Scientist: The target is the hemerythrin-like domain-containing protein from Rhizobiaceae, and the binder is an antibody Fv. H: marks its heavy chain and L: its light chain, each numbered sequentially; residues without a prefix are the target's.
Target sequence: MDHLALIEEHLAAAERHVADGERHVAHQREIVAKLEGNGSDTATARQLLSTFEEALAWHIADRDRLIREKLDAIR
Starting design: VH: EVKLEESGGGLVQPGGSLKLSCAASGFTFSDYDMSWVRQTPDKRLELVAATNSGGNLIYYPDSVKGRFTISRDRAKNTLYLQMSSLKSEDTAMYYCTRGNPKIHMSFEYWGQGTLVTVSA VL: DIVMTQSQKFMSTSVGDRVTVTCKASQNVYKRLAWYQQKPGQSPKGLIYSAFIRYSGVPDRFIGSGSGTDFTLTISNVQSGDLAEYFCQQSDMMPFTFGAGTKLELK

Folding the sequences together gives this model.
Amino acid sequence: MDHLALIEEHLAAAERHVADGERHVAHQREIVAKLEGNGSDTATARQLLSTFEEALAWHIADRDRLIREKLDAIR
Amino acid sequence: EVKLEESGGGLVQPGGSLKLSCAASGFTFSDYDMSWVRQTPDKRLELVAATNSGGNLIYYPDSVKGRFTISRDRAKNTLYLQMSSLKSEDTAMYYCTRGNPKIHMSFEYWGQGTLVTVSA
Amino acid sequence: DIVMTQSQKFMSTSVGDRVTVTCKASQNVYKRLAWYQQKPGQSPKGLIYSAFIRYSGVPDRFIGSGSGTDFTLTISNVQSGDLAEYFCQQSDMMPFTFGAGTKLELK
């Protein structure tokens, strides 16, 4: 497989994971807000939100690394 | 030569705490992503903590979230895993791993491991 | 979580043979797949990343292949030193998950 083609395939995957992660974080934030508004315990929902936020941050870093690798490969 | 040497494992009762250390040498410590991966008695492998080279990205799976903390001392070239509220399911060999900077979250080098046993 | 399945827990082979270890992902992981070797009493060691690229120092008789959900590690000209457990791991999506392992034994 061509090196640039591998980078582009993985960049497309990383972009999809960022978009998916943004949706998951937004949805989980809504769940936490609803529990707060009802006066319910939020501890479990906040822990899951933190895990989604951490995963999203790693996917953003992956996308950004792949963008740099793509630019280096076309040079 | 890359070298990773874990220590601090032992026998602990449920609810107890341990702090694992990983002494690193043979590379510029601050330039690399580092992780802790554990292997349970049934040989299954699981990532339990990761930190990037800059320290601004950290990841814990839900199984250890809120109980485990990864950190590093850049002056001592040492990676740590602080474990608290330990459970029997945390019994495992704990490996320190170093990534490759060109590969998204890799486990290129592994130490010898340190054994943690959580038993009543 | 992406489940990684290694359907063969044990495989028997002979020195000089070719053996193929399989790994299946529960969803598309592209070529973001790694293989590790763990010899008895030792820690794991990286063999292959990006499905087919060997780490430095890994003999060329270790050949990774596959994309998407179906991956193989082929060991040609098996040596007695290849007695080990082999694990696949996806690196596409957090949490990065491992297969349960395939133990290679000599007849």
Structures and binding effects alike are computed, not measured, and may be mistaken. First mutation: valine in place of L:Arg32, in CDR-L1. What happens?

Colleague: It is predicted to be severely damaging, so the starting design remains the working design. L:Arg32 packs against the target's His10 and forms a salt bridge with its Asp62. With valine, the model finds no reliable placement for the antibody, so there are no new contacts to read. A likely reason is that valine has no charge to offer Asp62.

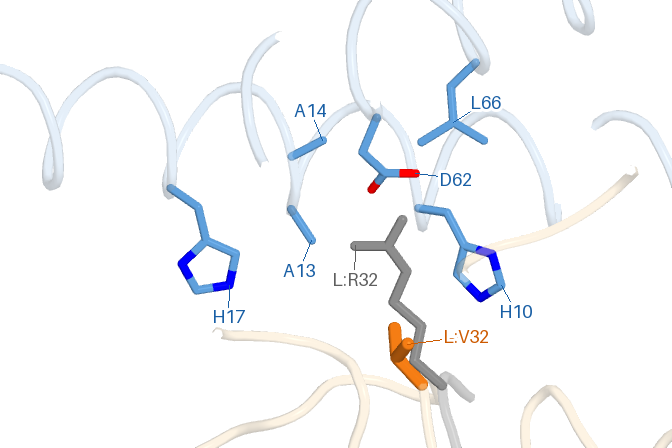
Close-up of valine in place of L:Arg32, with the old side chain gray, the new one orange and target residues including His10 and Asp62 blue. Here and below, any dashes link polar atoms that lie close in one sampled model; the description keeps to bonds found in a majority of the models.

Scientist: Next, a double mutant in the heavy chain: lysine in place of H:Ile58 in CDR-H2, and arginine in place of H:His104 in CDR-H3.

Colleague: The pair is predicted to be tolerated, with computed binding about level, and it isn't carried forward. H:Ile58 makes only slight contact with Glu54 and Trp58; lysine there gains a backbone hydrogen bond to Trp58. H:His104 hydrogen-bonds to Asp62 and Arg65, while arginine forms a salt bridge with Asp62 instead. One polar interaction probably stands in for another. Elsewhere, L:Tyr30 loses its hydrogen bond to Arg16.

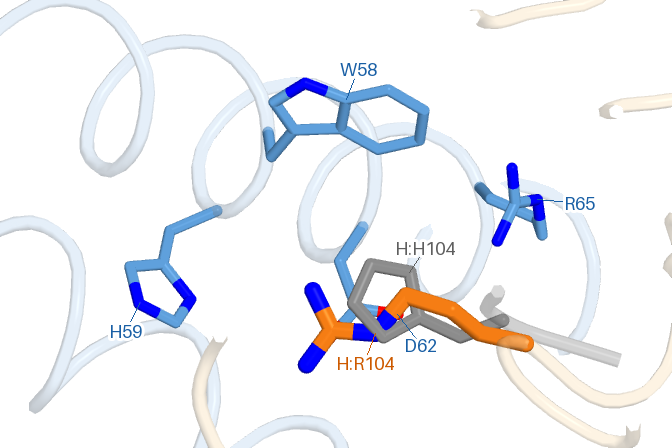
Close-up of arginine in place of H:His104, with the target's Trp58, His59, Asp62 and Arg65.

Scientist: What about proline in place of H:Thr51, in CDR-H2?

Colleague: Computed binding goes down, and the working design stays as it was. The residue itself hardly meets the target, grazing Trp58 before and after. The changes lie around it: H:Ala50 no longer packs on Trp58, and H:Asp62 loses its hydrogen bond to the target's Thr51. Proline is rigid, so it may disturb the loop that positions these neighbors. A few new contacts, such as H:His104 on Trp58, don't make up for it.

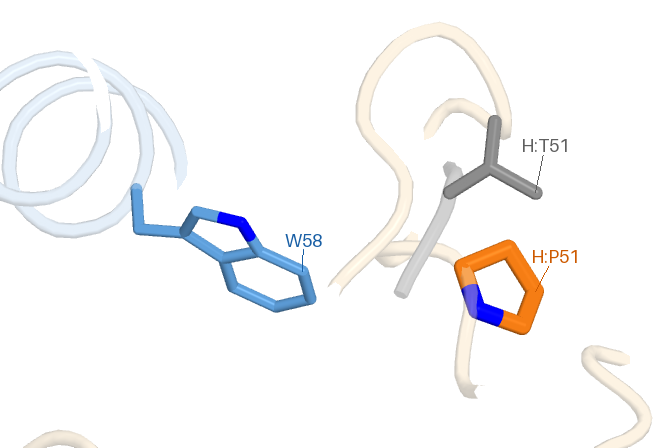
Close-up of proline in place of H:Thr51, beside the target's Trp58.

Scientist: Then threonine in place of H:Ile58, on its own?

Colleague: Computed binding barely moves, so this mutation is not adopted here. Threonine's backbone hydrogen-bonds to Trp58, where isoleucine has only faint contact with that residue and Glu54. H:His104 also comes to pack on Trp58, but L:Met93 lets go of His59. The contacts gained and lost may roughly cancel.

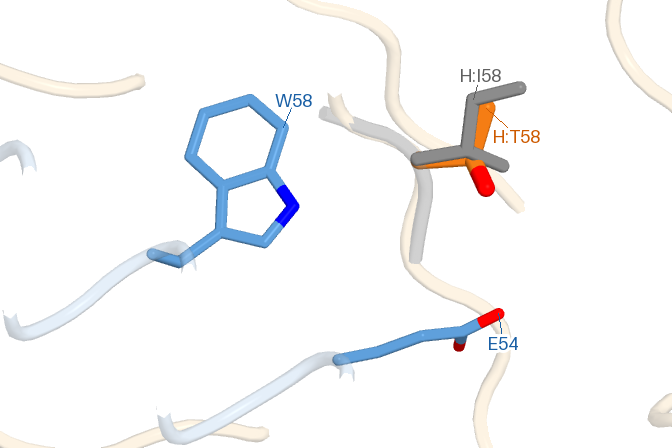
Close-up of threonine in place of H:Ile58, near the target's Glu54 and Trp58.

Scientist: And the same threonine in place of H:Ile58, combined with phenylalanine in place of H:His104?

Colleague: This double mutant is computed to be favorable and becomes the working design. Threonine again has its backbone hydrogen bond to Trp58. At 104, histidine's hydrogen bonds to Asp62 and Arg65 give way to phenylalanine packing against Trp58, His59 and Asp62. Since threonine alone changes little, the gain probably depends on phenylalanine, whose aromatic ring suits an aromatic patch. Phenylalanine alone is untested, though, so the two could be working together.

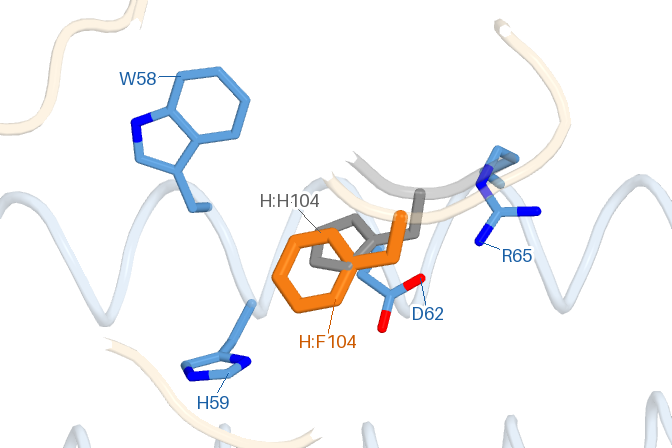
Close-up of phenylalanine in place of H:His104, with the target's Trp58, His59, Asp62 and Arg65.

Scientist: In CDR-L3 now: lysine in place of L:Asp92.

Colleague: That is computed to be strongly unfavorable, and it is dropped. L:Asp92 hydrogen-bonds to His17 through both its side chain and its backbone, and packs on it too. Lysine keeps only the packing. Losing those hydrogen bonds, along with the negative charge, is the likeliest cause. On the heavy chain, H:Ala50 and H:Asn52 also come off Trp58, and new contacts around Arg65 don't compensate.

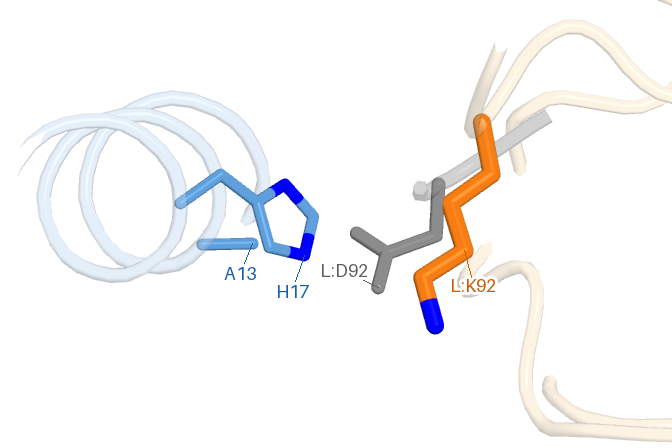
Close-up of lysine in place of L:Asp92, with the target's Ala13 and His17.

Scientist: Back to CDR-L1, with lysine in place of L:Arg32. The positive charge is kept this time.

Colleague: Even so, it is predicted to be damaging, though less drastically than valine was, and the working design stands. Lysine still packs on His10 but no longer forms the salt bridge with Asp62. It also removes arginine's closeness to the like-charged Arg65, which evidently isn't enough to help. Together with the valine result, this suggests that the salt bridge matters here, not just a positive charge.

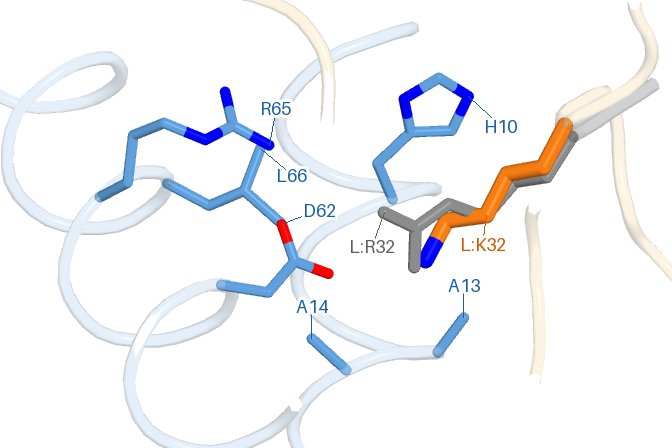
Close-up of lysine in place of L:Arg32, with target residues including His10, Asp62 and Arg65.

Scientist: Next, aspartate in place of H:Tyr59 in CDR-H2, together with valine in place of L:Ser50 in CDR-L2.

Colleague: Computed binding drops sharply, and neither mutation is kept. The model can't settle on a placement for this mutant, so only the old contacts can be described. H:Tyr59 packs across Thr51, Glu54, Ala55 and Trp58, whereas L:Ser50 only grazes Leu6 and His10. Swapping a broad aromatic ring for a small negative side chain near Glu54 looks the likelier culprit, but the pair isn't separated.

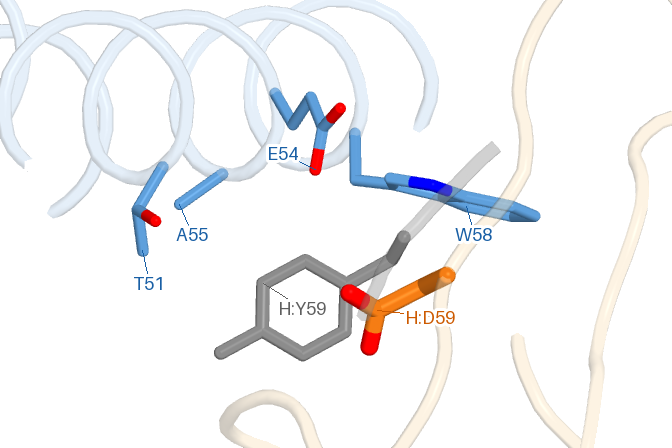
Close-up of aspartate in place of H:Tyr59, with the target's Thr51, Glu54, Ala55 and Trp58.

Scientist: A triple mutant: lysine in place of H:Tyr59, histidine in place of L:Tyr30 in CDR-L1, and threonine in place of L:Met94 in CDR-L3.

Colleague: The combination is predicted to be highly damaging, and the working design is unchanged. Lysine at H:59 holds on to Trp58 alone. Histidine at L:30 keeps Ala13 and the hydrogen bond to Arg16 but loses Glu9. Threonine at L:94 has only slight contact where methionine packed on Ala55 and Trp58. H:Tyr60 also loses its backbone hydrogen bond to Glu54. All three replacements give up packing surface, which may explain the fall, but no single one can be blamed.

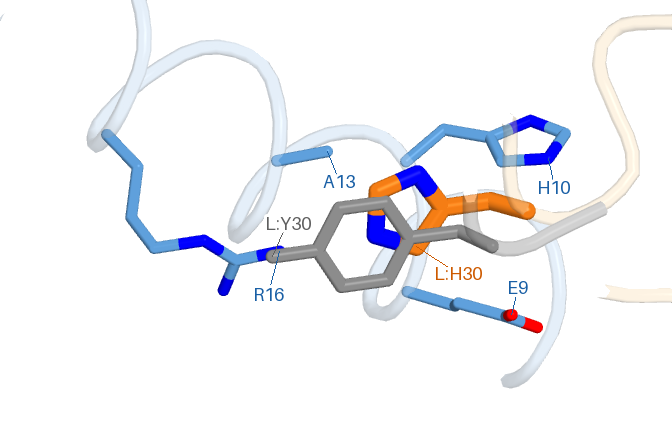
Close-up of histidine in place of L:Tyr30, with the target's Glu9, His10, Ala13 and Arg16.

Scientist: How about leucine in place of H:Asp33 in CDR-H1, with valine in place of L:Ile53 in CDR-L2?

Colleague: Predicted to be tolerated, with no real change, so the working design keeps its original residues. Leucine packs on Trp58 just as aspartate does, and valine grazes Leu6 as isoleucine does. Around them, H:Tyr59 withdraws from Glu54 and Ala55, while H:Lys65 gains a hydrogen bond to the target's Thr51. The contacts don't show why these shifts net out to nothing.

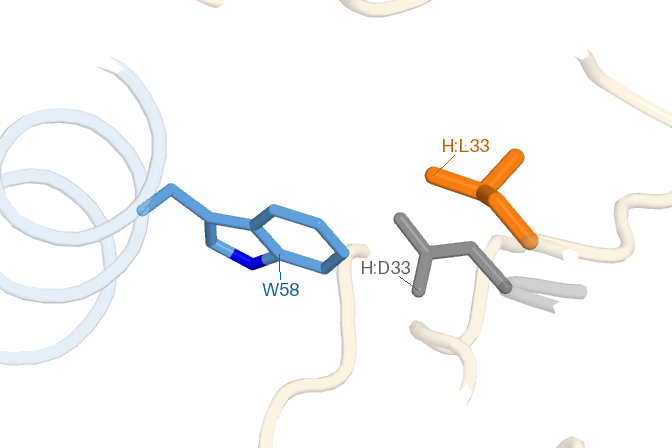
Close-up of leucine in place of H:Asp33, beside the target's Trp58.

Scientist: Another triple: leucine in place of H:Ile103 in CDR-H3, and, in CDR-L3, leucine in place of L:Met93 and tyrosine in place of L:Met94.

Colleague: Computed binding goes up, and all three mutations enter the working design. The first two change little locally: H:103 still just grazes Arg65, and L:93 still packs on His17. Tyrosine at L:94 changes far more. Methionine packs on Ala55 and Trp58; tyrosine packs on Thr51, Glu54, Ala55 and His59, and adds hydrogen bonds to Glu54 and, through its backbone, to His59. A side chain both aromatic and polar plausibly suits this mixed surface, though the three aren't tested apart.

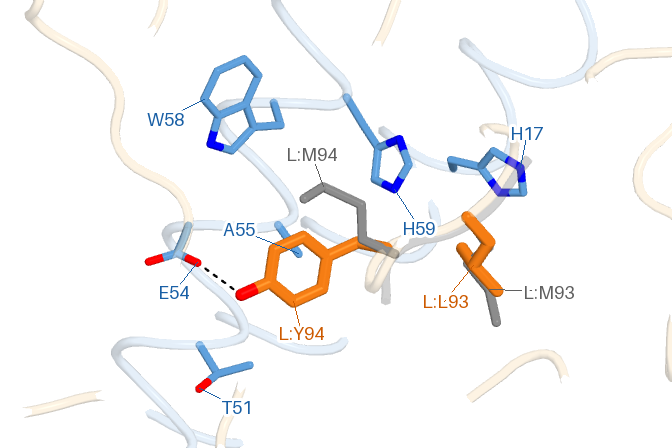
Close-up of tyrosine in place of L:Met94 and leucine in place of L:Met93, with target residues including His17, Glu54 and His59.

Scientist: Valine in place of H:Leu57 in CDR-H2, plus proline in place of H:Phe104?

Colleague: The pair is computed to be unfavorable, and the working design holds. Valine still packs on Ala57 and Trp58, as leucine does. Proline, however, swaps phenylalanine's packing on Trp58 and Asp62 for contact with Arg65. Losing the aromatic ring is a reasonable explanation, but valine's share remains unknown.

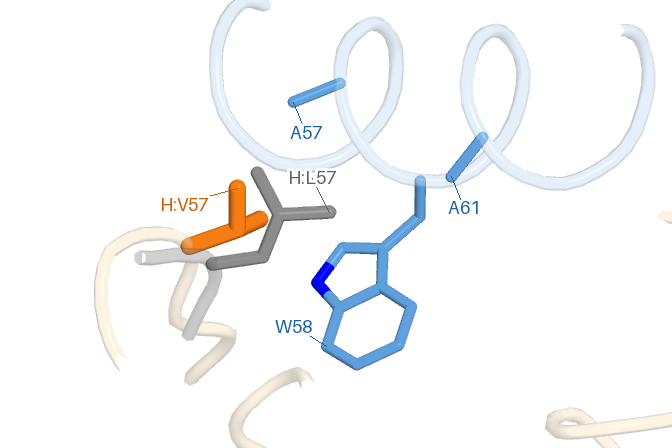
Close-up of valine in place of H:Leu57, with the target's Ala57, Trp58 and Ala61.

Scientist: And valine in place of H:Ala50, in CDR-H2?

Colleague: For so small a change, it is predicted to be remarkably damaging, and it is rejected. Both residues pack on Trp58. With valine, though, H:Tyr59 and H:Phe104 lose their contact with that tryptophan, and H:Phe104 leaves Asp62 as well. The bulkier side chain may crowd its neighbors out.

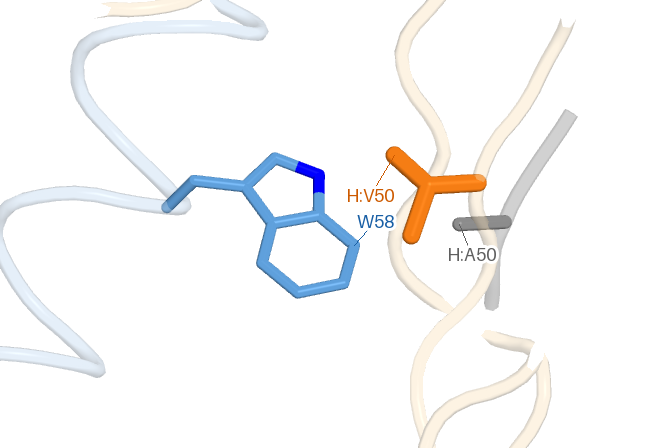
Close-up of valine in place of H:Ala50, beside the target's Trp58.

Scientist: In CDR-L1, serine in place of L:Lys31.

Colleague: It is predicted to be advantageous, and serine joins the working design. Lysine packs on Met1 and Leu6. Serine gives that up for hydrogen bonds to Glu9 and His10, plus one from its backbone to Glu9. A small polar side chain probably fits better beside these polar residues.

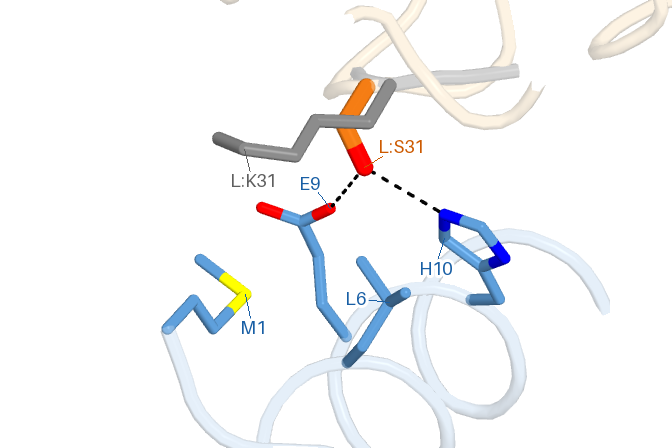
Close-up of serine in place of L:Lys31, with the target's Met1, Leu6, Glu9 and His10.

Scientist: What if isoleucine returns in place of H:Thr58?

Colleague: Computed binding stays about the same, so threonine remains. The backbone hydrogen bond to Trp58 is present with either residue, which may be why the side chain matters so little.

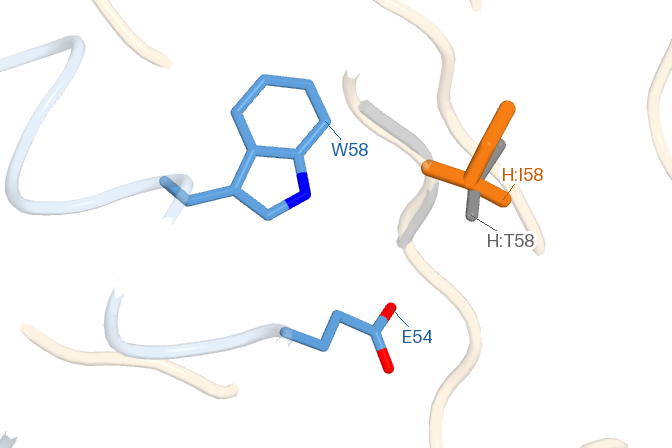
Close-up of isoleucine in place of H:Thr58, near the target's Glu54 and Trp58.

Scientist: So which design comes out best overall?

Colleague: The serine mutant, which also carries H:Thr58, H:Phe104, H:Leu103, L:Leu93 and L:Tyr94. Its predicted binding is far better than the starting design's, though whether it truly binds is unknown.
Final design: VH: EVKLEESGGGLVQPGGSLKLSCAASGFTFSDYDMSWVRQTPDKRLELVAATNSGGNLTYYPDSVKGRFTISRDRAKNTLYLQMSSLKSEDTAMYYCTRGNPKLFMSFEYWGQGTLVTVSA VL: DIVMTQSQKFMSTSVGDRVTVTCKASQNVYSRLAWYQQKPGQSPKGLIYSAFIRYSGVPDRFIGSGSGTDFTLTISNVQSGDLAEYFCQQSDLYPFTFGAGTKLELK

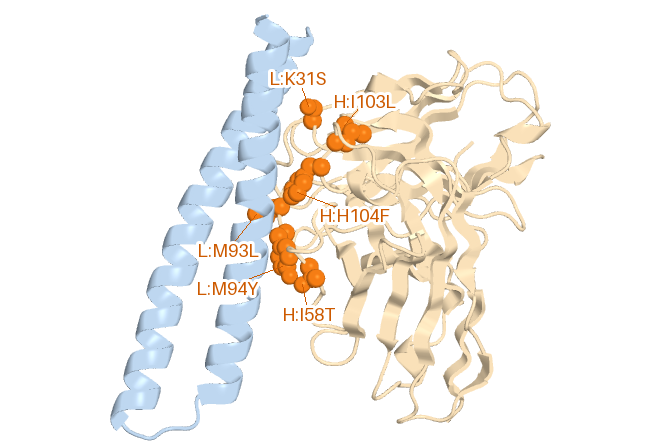
The whole final complex, with the target pale blue, the binder pale orange and the side chains that differ from the start shown as orange spheres.

Scientist: What does this target want from a binder, then?

Colleague: The predictions favor a heavy chain that gathers around Trp58. H:50 should stay small, since even valine is costly. H:59 appears to want its broad tyrosine; aspartate and lysine both appear in much weaker mutants, though never alone. H:104 seems to favor phenylalanine, against Trp58 and Asp62. H:58 is forgiving, and proline at H:51 is best avoided.

On the light chain, L:32 calls for arginine and its salt bridge with Asp62; neither valine nor lysine replaces it. L:92 needs aspartate, hydrogen-bonded to His17, and not lysine. L:31 favors small, polar serine near Glu9 and His10. At L:94, tyrosine looks promising for reaching Glu54 and His59, while threonine appears in a failing combination, so both readings remain tentative. In short, the predictions favor aromatic packing around Trp58, well-matched polar partners for Asp62, His17 and Glu9, and no added bulk where the fit is already close.